# Editing a nanobody against UPF0102 protein BN491_01312

The target was the UPF0102 protein BN491_01312 from Eubacteriales.

Target sequence: MERLNIENGSKQQRIGARGERLARLYLRLHGYRILQRNYRVAHKEIDIIAKKGSTVAFVEVKTALDSKELPPMLRVGSAKRANMAYAAKYFAANYRQKAVYYRFDIIEVILSEHKIRHIENAFTI

Starting nanobody, numbered sequentially along the chain: QVQLQESGGGLVQAGGSLRLSCVASGRTFSGFLNVWFRQAPGKERKFVAAILEDDTLYAESVKGRFTISRDNAKNTVHLQMNSLKPEDTAVYYCHSRELDSENSYWGKGTQVTVSS

Predicted structure:
């Protein structure tokens, strides 16, 4: 009998954290500047806020170990979208840059394959 | 100021291996994104591999054949290149970017030539 519960919890935290690091690395390689990571307002969180040119992207990172089975559909449920919108509106109100466009993106990271898919404009609020 | 110097290039037969090194002087690589690029004659400079802390990314054309690594104690980034092909022939450049700043640095490049 193995002690997997504690290690699995810690493993899931490490998996998520690695996915977010790889997503930030991917964004930097593609010309984005990282403005914030793990941005929180009133217990609502955005994984990455990044800027390229005049566009600010609010990014949700989805990490999976393996894509041999089709990954779950890349969905951000209505509650998660509302939470991100709340935090995004707060960020935008305090981000005093002119002529800035805002966008919600998803980055999917498949760790075992080192694959990253960036889905721009993944949803709207 | 940071200066980068590449070494380890040369002529090698297809299927062979080379190990490139990039040594920084002036400051440590801690907190830097380190990247290898390559440029074949008449072509644009292309991404090869990147490392930030323990995280790595590779161009699709080199996955499984090339390995980027970093030795922070020696301020050195390496690119181990195995199973080399003639299309890997290029000048290889070391590039370093300081996180969350505009500071970046380029090496002068090292030639890699893969003969068939």
């Amino acid at each position: 009998m193995e002690r997997l519960n504690i290690e699995n919890g810690s493993k899931q935290q490490r998996i998520g954290a690695r996915g977010e690091r790889l997503a930030r690395l991917y964004l930097r390689l593609h010309g984005y500047r990282i403005l914030q990571r793990n941005y929180r307002v009133a217990h609502k969180e955005i994984d990455i806020i990044a800027k390229k040119g005049s566009t600010v992207a609010f990014v949700e990172v989805k990490t999976a170990l393996d894509s041999k089975e089709l990954p779950p559909m890349l969905r951000v449920g209505s509650a998660k979208r509302a939470n991100m919108a709340y935090a995004a509106k707060y960020f935008a109100a305090n981000y005093r840059q002119k002529a800035v466009y805002y966008r919600f993106d998803i980055i999917e990271v498949i760790l075992s394959e080192h694959k990253i898919r960036h889905i721009e404009n993944a949803f709207t609020i | 100021q940071v200066q980068l110097q590449e070494s380890g290039g040369g002529l090698v037969q297809a299927g062979g291996s080379l190990r490139l090194s990039c040594v920084a002087s002036g400051r440590t690589f801690s907190g830097f994104l380190n990247v290898w690029f390559r440029q074949a004659p008449g072509k644009e400079r292309k991404f090869v591999a990147a490392i930030l802390e323990d995280d790595t990314l590779y161009a699709e054309s080199v996955k499984g054949r090339f390995t980027i690594s970093r030795d922070n104690a020696k301020n050195t980034v390496h690119l181990q290149m195995n199973s080399l092909k003639p299309e890997d022939t290029a000048v290889y450049y070391c590039h370093s970017r300081e996180l969350d700043s505009e500071n970046s640095y380029w090496g002068k490049g090292t030639q890699v030539t893969v003969s068939s």

Every structure and binding effect described here was computed, and none was measured.

## S101T

The first edit added a methyl group to Ser101 in the binder's CDR3, whose contacts were unknown because the starting design could not be placed reliably on the target. The mutant ranked higher and became the parent. Thr101 made no consistent contact with the target, so the contacts did not explain the gain.

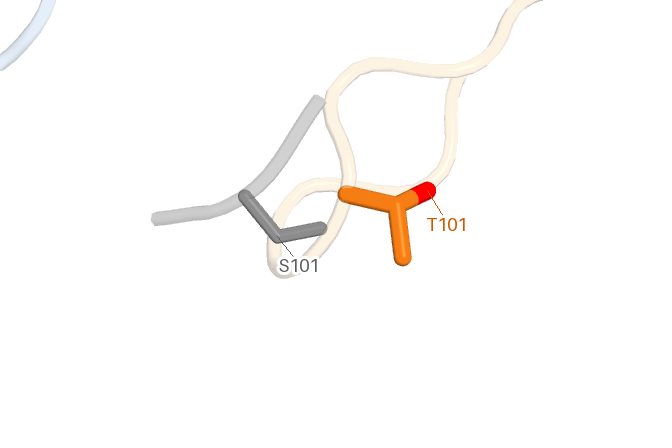
S101T, with no target residue near enough to draw; close-ups show the old side chain in gray, the new one in orange and target residues in blue. Each close-up shows one of several predicted models, with close polar atoms joined by dashes; a bond that most other predictions lack is treated as absent in the text.

## D55G

This edit removed the side chain of CDR2 Asp55, which formed a salt bridge with target Arg21 and rested against target Leu22. Predicted affinity decreased sharply, and the parent was kept. The mutant had no reliable binding mode, probably because glycine offered no charge to pair with the arginine and may also have loosened the loop.

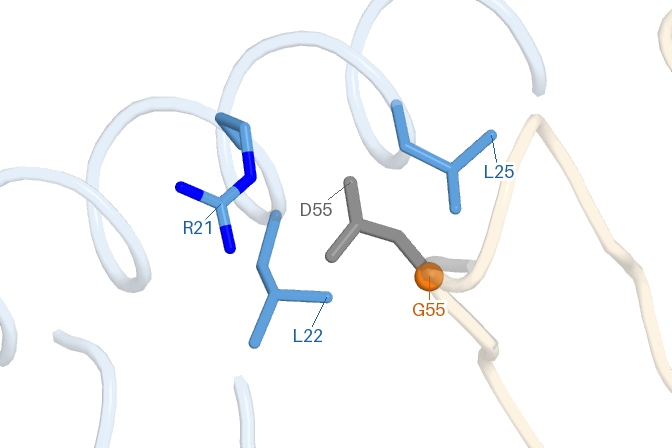
D55G superimposed on the parent's pose, with target Arg21, Leu22 and Leu25.

## R97K

Arg97 in CDR3, which hydrogen-bonded to the backbone of target Arg28, was replaced by lysine. The mutant ranked lower and was set aside. Its position on the target was uncertain. Since lysine kept the positive charge, the reach or hydrogen-bonding geometry of arginine probably mattered.

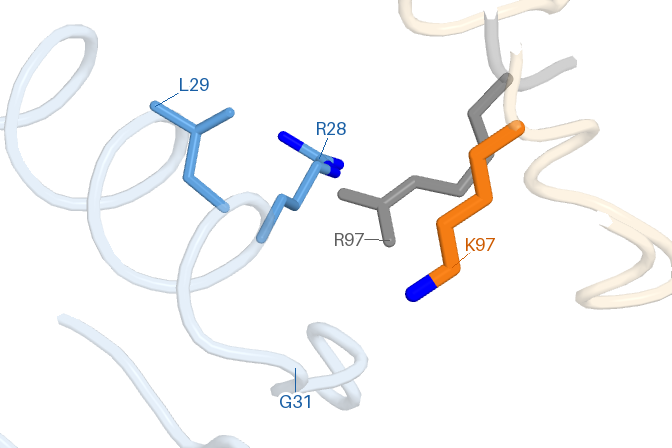
R97K beside target Arg28, Leu29 and Gly31.

## E102M

Uncharged methionine replaced CDR3 Glu102, a salt-bridge partner of target Arg33. The modelled interface improved, and the edit was carried forward.

Met102 lay against the same arginine. Elsewhere, binder Leu33 and Leu52 gained contact with target Arg28, while binder Ala50 and Leu57 lost their packing against target Leu29, as did binder Asp55 against target Leu22. An exposed salt bridge competes with water and can be worth little, so the new packing or the wider rearrangement may have outweighed its loss.

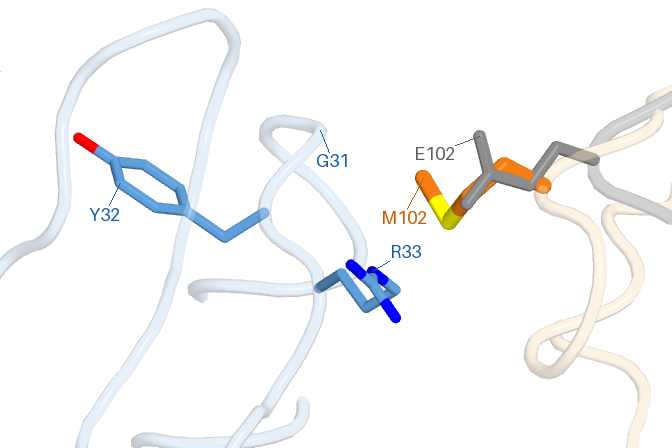
E102M with target Gly31, Tyr32 and Arg33.

## L33F

In CDR1, Leu33 leaned on target Arg28 and was enlarged to phenylalanine. The edit was predicted to destabilize the complex and was dropped. Phe33 reached target Leu25 and Leu29 as well as Arg28, but binder Leu52 lost its contact with that arginine. The ring may have crowded its neighbor: touching more of a target does not guarantee a better fit.

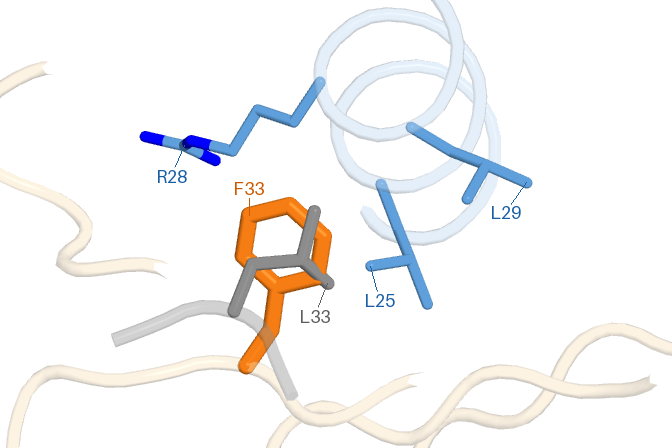
L33F near target Leu25, Arg28 and Leu29.

## L52D

Leu52 in CDR2, which sat against target Leu25 and Arg28, became aspartate. Predicted affinity increased, making this mutant the new parent.

Asp52 kept the contact with target Leu25 and formed a salt bridge with Arg28. Nearby, binder Asp54 gained a backbone hydrogen bond and packing with target Arg21, plus a salt bridge with target Arg24. The added negative charge probably suited this arginine-rich helix and helped seat the loop along it.

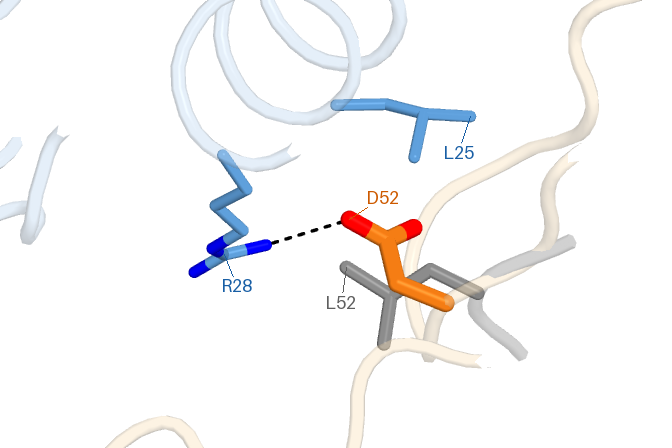
L52D with target Leu25 and Arg28.

## E53T and L99W

Threonine replaced CDR2 Glu53, which only grazed target Arg28, and tryptophan replaced CDR3 Leu99, which rested on that arginine. The mutant ranked far lower, so neither edit was kept. No dependable placement emerged. The bulky indole may have clashed, or the lost negative charge may have mattered, but the two effects could not be separated.

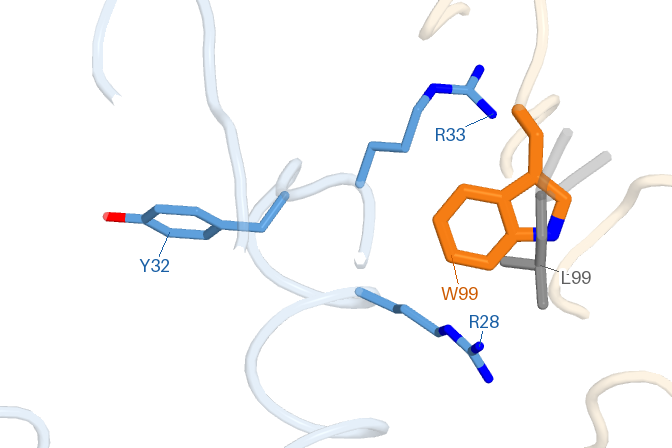
L99W among target Arg28, Tyr32 and Arg33.

## F29I and D54E

This mutant put isoleucine in place of CDR1 Phe29, which had no lasting target contact, and lengthened CDR2 Asp54 to glutamate. Asp54 had formed salt bridges with target Arg24, Arg28 and Arg37, besides its backbone hydrogen bond and packing with Arg21. The modelled interface deteriorated, and the parent stayed.

Ile29 also made no lasting contact. Glu54 lay against target Arg21 and paired with its charge, but the earlier salt bridges and hydrogen bond were gone. The extra methylene plausibly misplaced the carboxylate, although an indirect effect of F29I remained possible.

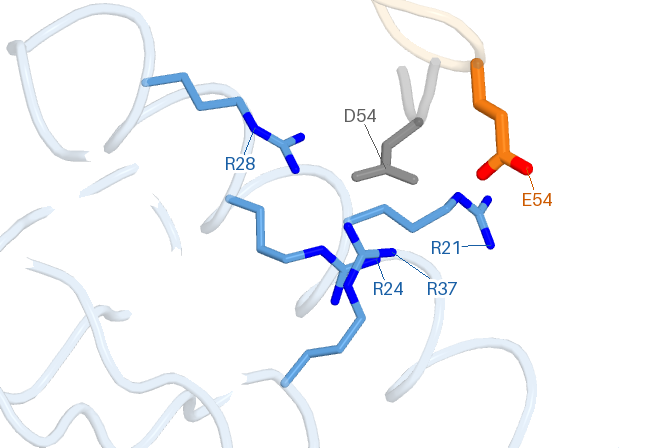
D54E with target Arg21, Arg24, Arg28 and Arg37.

## D52R

The charge was reversed at binder Asp52, which touched target Leu25 and paired with target Arg28. This edit was predicted to destabilize the complex severely and was discarded. The mutant found no well-defined pose, consistent with a long, positive side chain being repelled by the target's arginines.

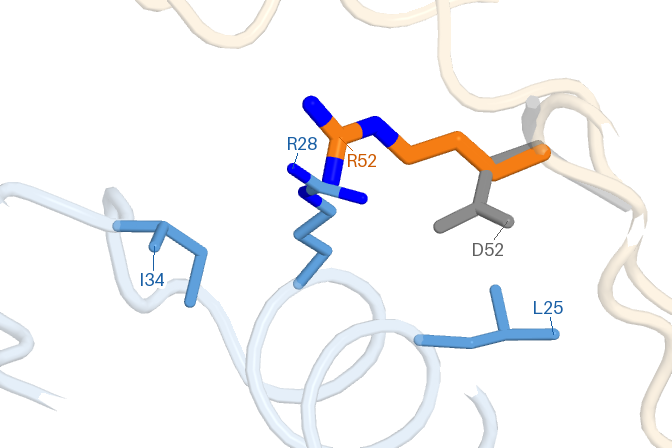
D52R overlaid on the parent's pose, with target Leu25, Arg28 and Ile34.

## D54Y

Tyrosine replaced binder Asp54, the residue engaging target Arg21, Arg24, Arg28 and Arg37. A large decrease in predicted affinity followed, leaving the parent unchanged. Tyr54 retained only packing against target Arg21, and binder Met102 lost contact with target Gly31. Together with the glutamate mutant, this suggested that position 54 needed both a negative charge and a short side chain.

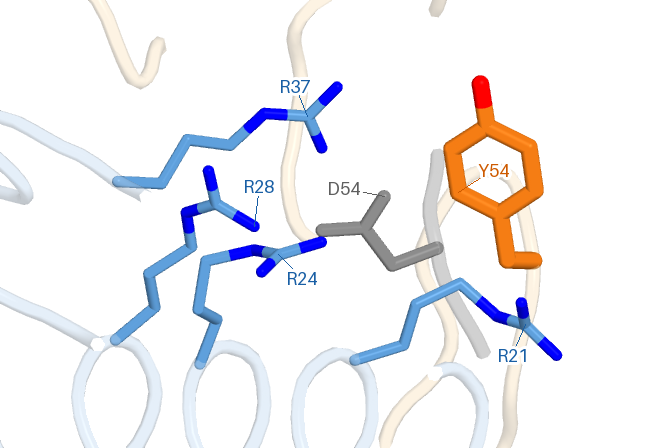
D54Y beside target Arg21, Arg24, Arg28 and Arg37.

## D55R and L57M

Both edits fell in CDR2. In this parent, Asp55 formed salt bridges with target Arg18 and Arg21 and lay against Arg18 and Leu22, while binder Leu57 nestled among target Leu25, Tyr26 and Ile116. The mutant ranked much lower and was not retained. It could not be positioned with confidence. Charge repulsion at position 55 was a likely cause, but the contribution of methionine was not isolated.

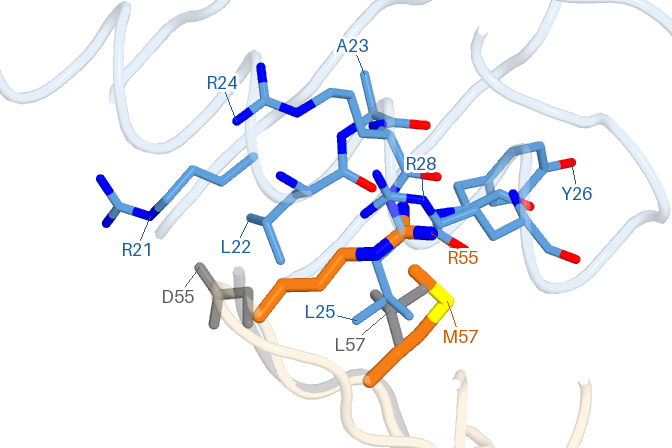
D55R and L57M superimposed on the parent's pose, with target residues including Arg21, Leu22, Leu25 and Tyr26.

## L57Y

Here only binder Leu57 changed, bringing tyrosine to the patch formed by target Leu25, Tyr26 and Ile116. Predicted affinity decreased steeply, and leucine was kept. With no trustworthy pose to inspect, one reasonable inference was that a rigid ring with a polar hydroxyl fitted this largely nonpolar patch poorly.

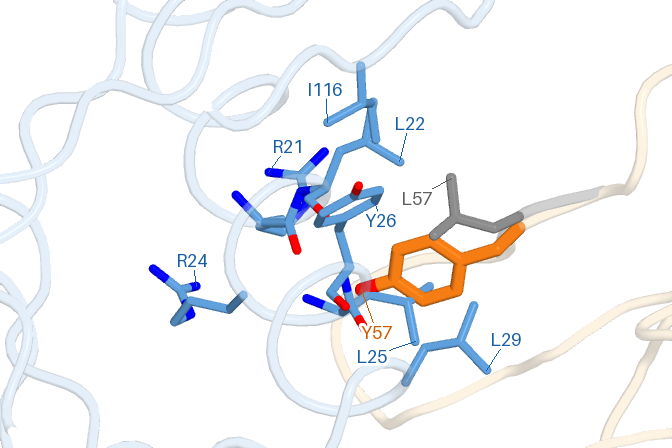
L57Y overlaid on the parent's pose, with target residues including Leu22, Leu25, Tyr26 and Ile116.

## V35A and A50S

CDR1 Val35, which contacted target Leu29, was trimmed to alanine, and CDR2 Ala50, which brushed target Leu25 and Leu29, became serine. Together the edits were predicted to destabilize the complex greatly, and both were dropped. The binding mode became uncertain. Lost hydrophobic packing, a hydroxyl placed beside the leucines, or both could have been responsible.

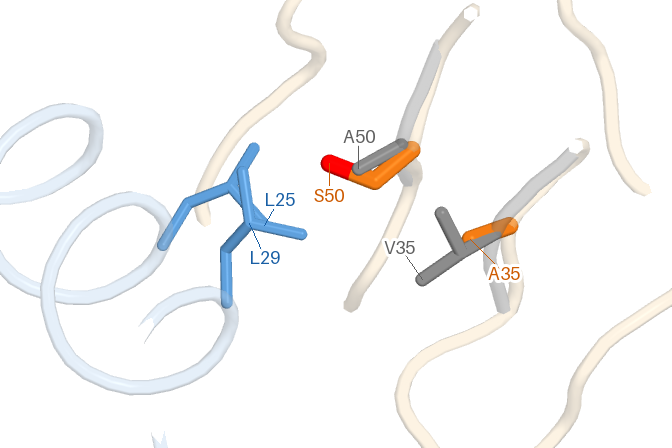
V35A and A50S placed on the parent's pose, with target Leu25 and Leu29.

## D55Q

Binder Asp55, the charge partner of target Arg18 and Arg21, was exchanged for neutral glutamine. The modelled interface deteriorated markedly, so aspartate stayed.

Gln55 touched target Arg21, Leu22 and Leu25 but formed no salt bridges. Binder Asp54 also lost its backbone hydrogen bond to target Arg21 and its bridges to Arg28 and Arg37, although binder Lys63 gained a hydrogen bond to the backbone of target Glu113. Every mutant lacking the acid at position 55 fared badly, suggesting that this charge anchored CDR2.

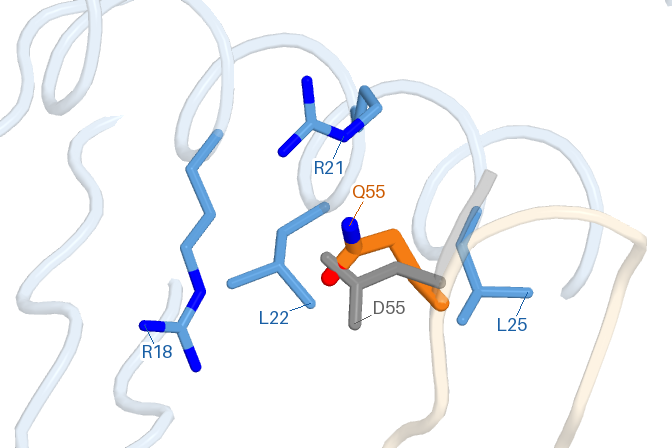
D55Q with target Arg18, Arg21, Leu22 and Leu25.

## I51E and D100E

Glutamate replaced both CDR2 Ile51, in faint contact with target Leu25, and CDR3 Asp100, which just reached target Arg33. The mutant ranked higher, and both edits were kept.

Glu51 still only skimmed target Leu25. Glu100 gained a backbone hydrogen bond with target Arg33, while binder Met102 lost contact with target Gly31. The new bond or the extra negative charge near a basic surface may have helped, but neither edit was tested alone.

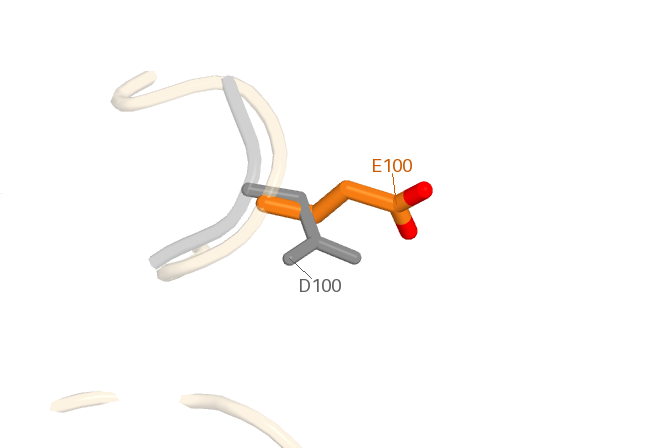
D100E, with no target residue close enough to be drawn.

## The resulting design and what the target favored

The best design combined S101T, E102M, L52D, I51E and D100E. It ranked far higher than the start, and its interface was predicted with confidence.

Final sequence: QVQLQESGGGLVQAGGSLRLSCVASGRTFSGFLNVWFRQAPGKERKFVAAEDEDDTLYAESVKGRFTISRDNAKNTVHLQMNSLKPEDTAVYYCHSRELETMNSYWGKGTQVTVSS

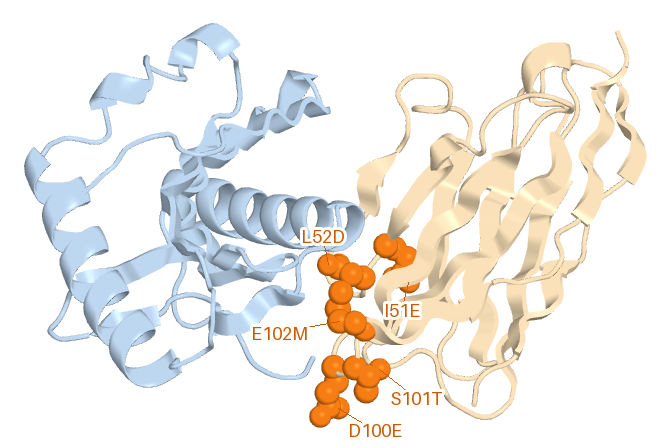
The final complex, with the target in pale blue, the binder in pale orange and side chains that differ from the start as orange spheres.

The predictions favored short acidic side chains in CDR2 facing the target's helical arginines: Asp52 for target Arg28, Asp54 for target Arg24 and Arg28, and Asp55 for target Arg18 and Arg21. Neutral replacements at 54 and 55, and charge reversal at 52, were strongly disfavored.

Beside these charges, the models favored moderately sized hydrophobic side chains. Binder Leu57 met target Leu22, Leu25, Tyr26 and Ile116, and binder Leu33 and Leu99 rested on target Arg28. Binder Val35 covered target Leu29 together with the unedited framework residue Phe47. Aromatic replacements ranked lower at 33 and 57, as did one at 99 within a paired edit.

In CDR3, the predictions preferred arginine over lysine at 97, bonding to the backbone of target Arg28, and methionine over glutamate at 102, against target Arg33, so not every target arginine called for an acid. Hydrogen bonds from binder Glu100 to target Arg33 and from framework Lys63 to the backbone of target His114 completed the modelled interface.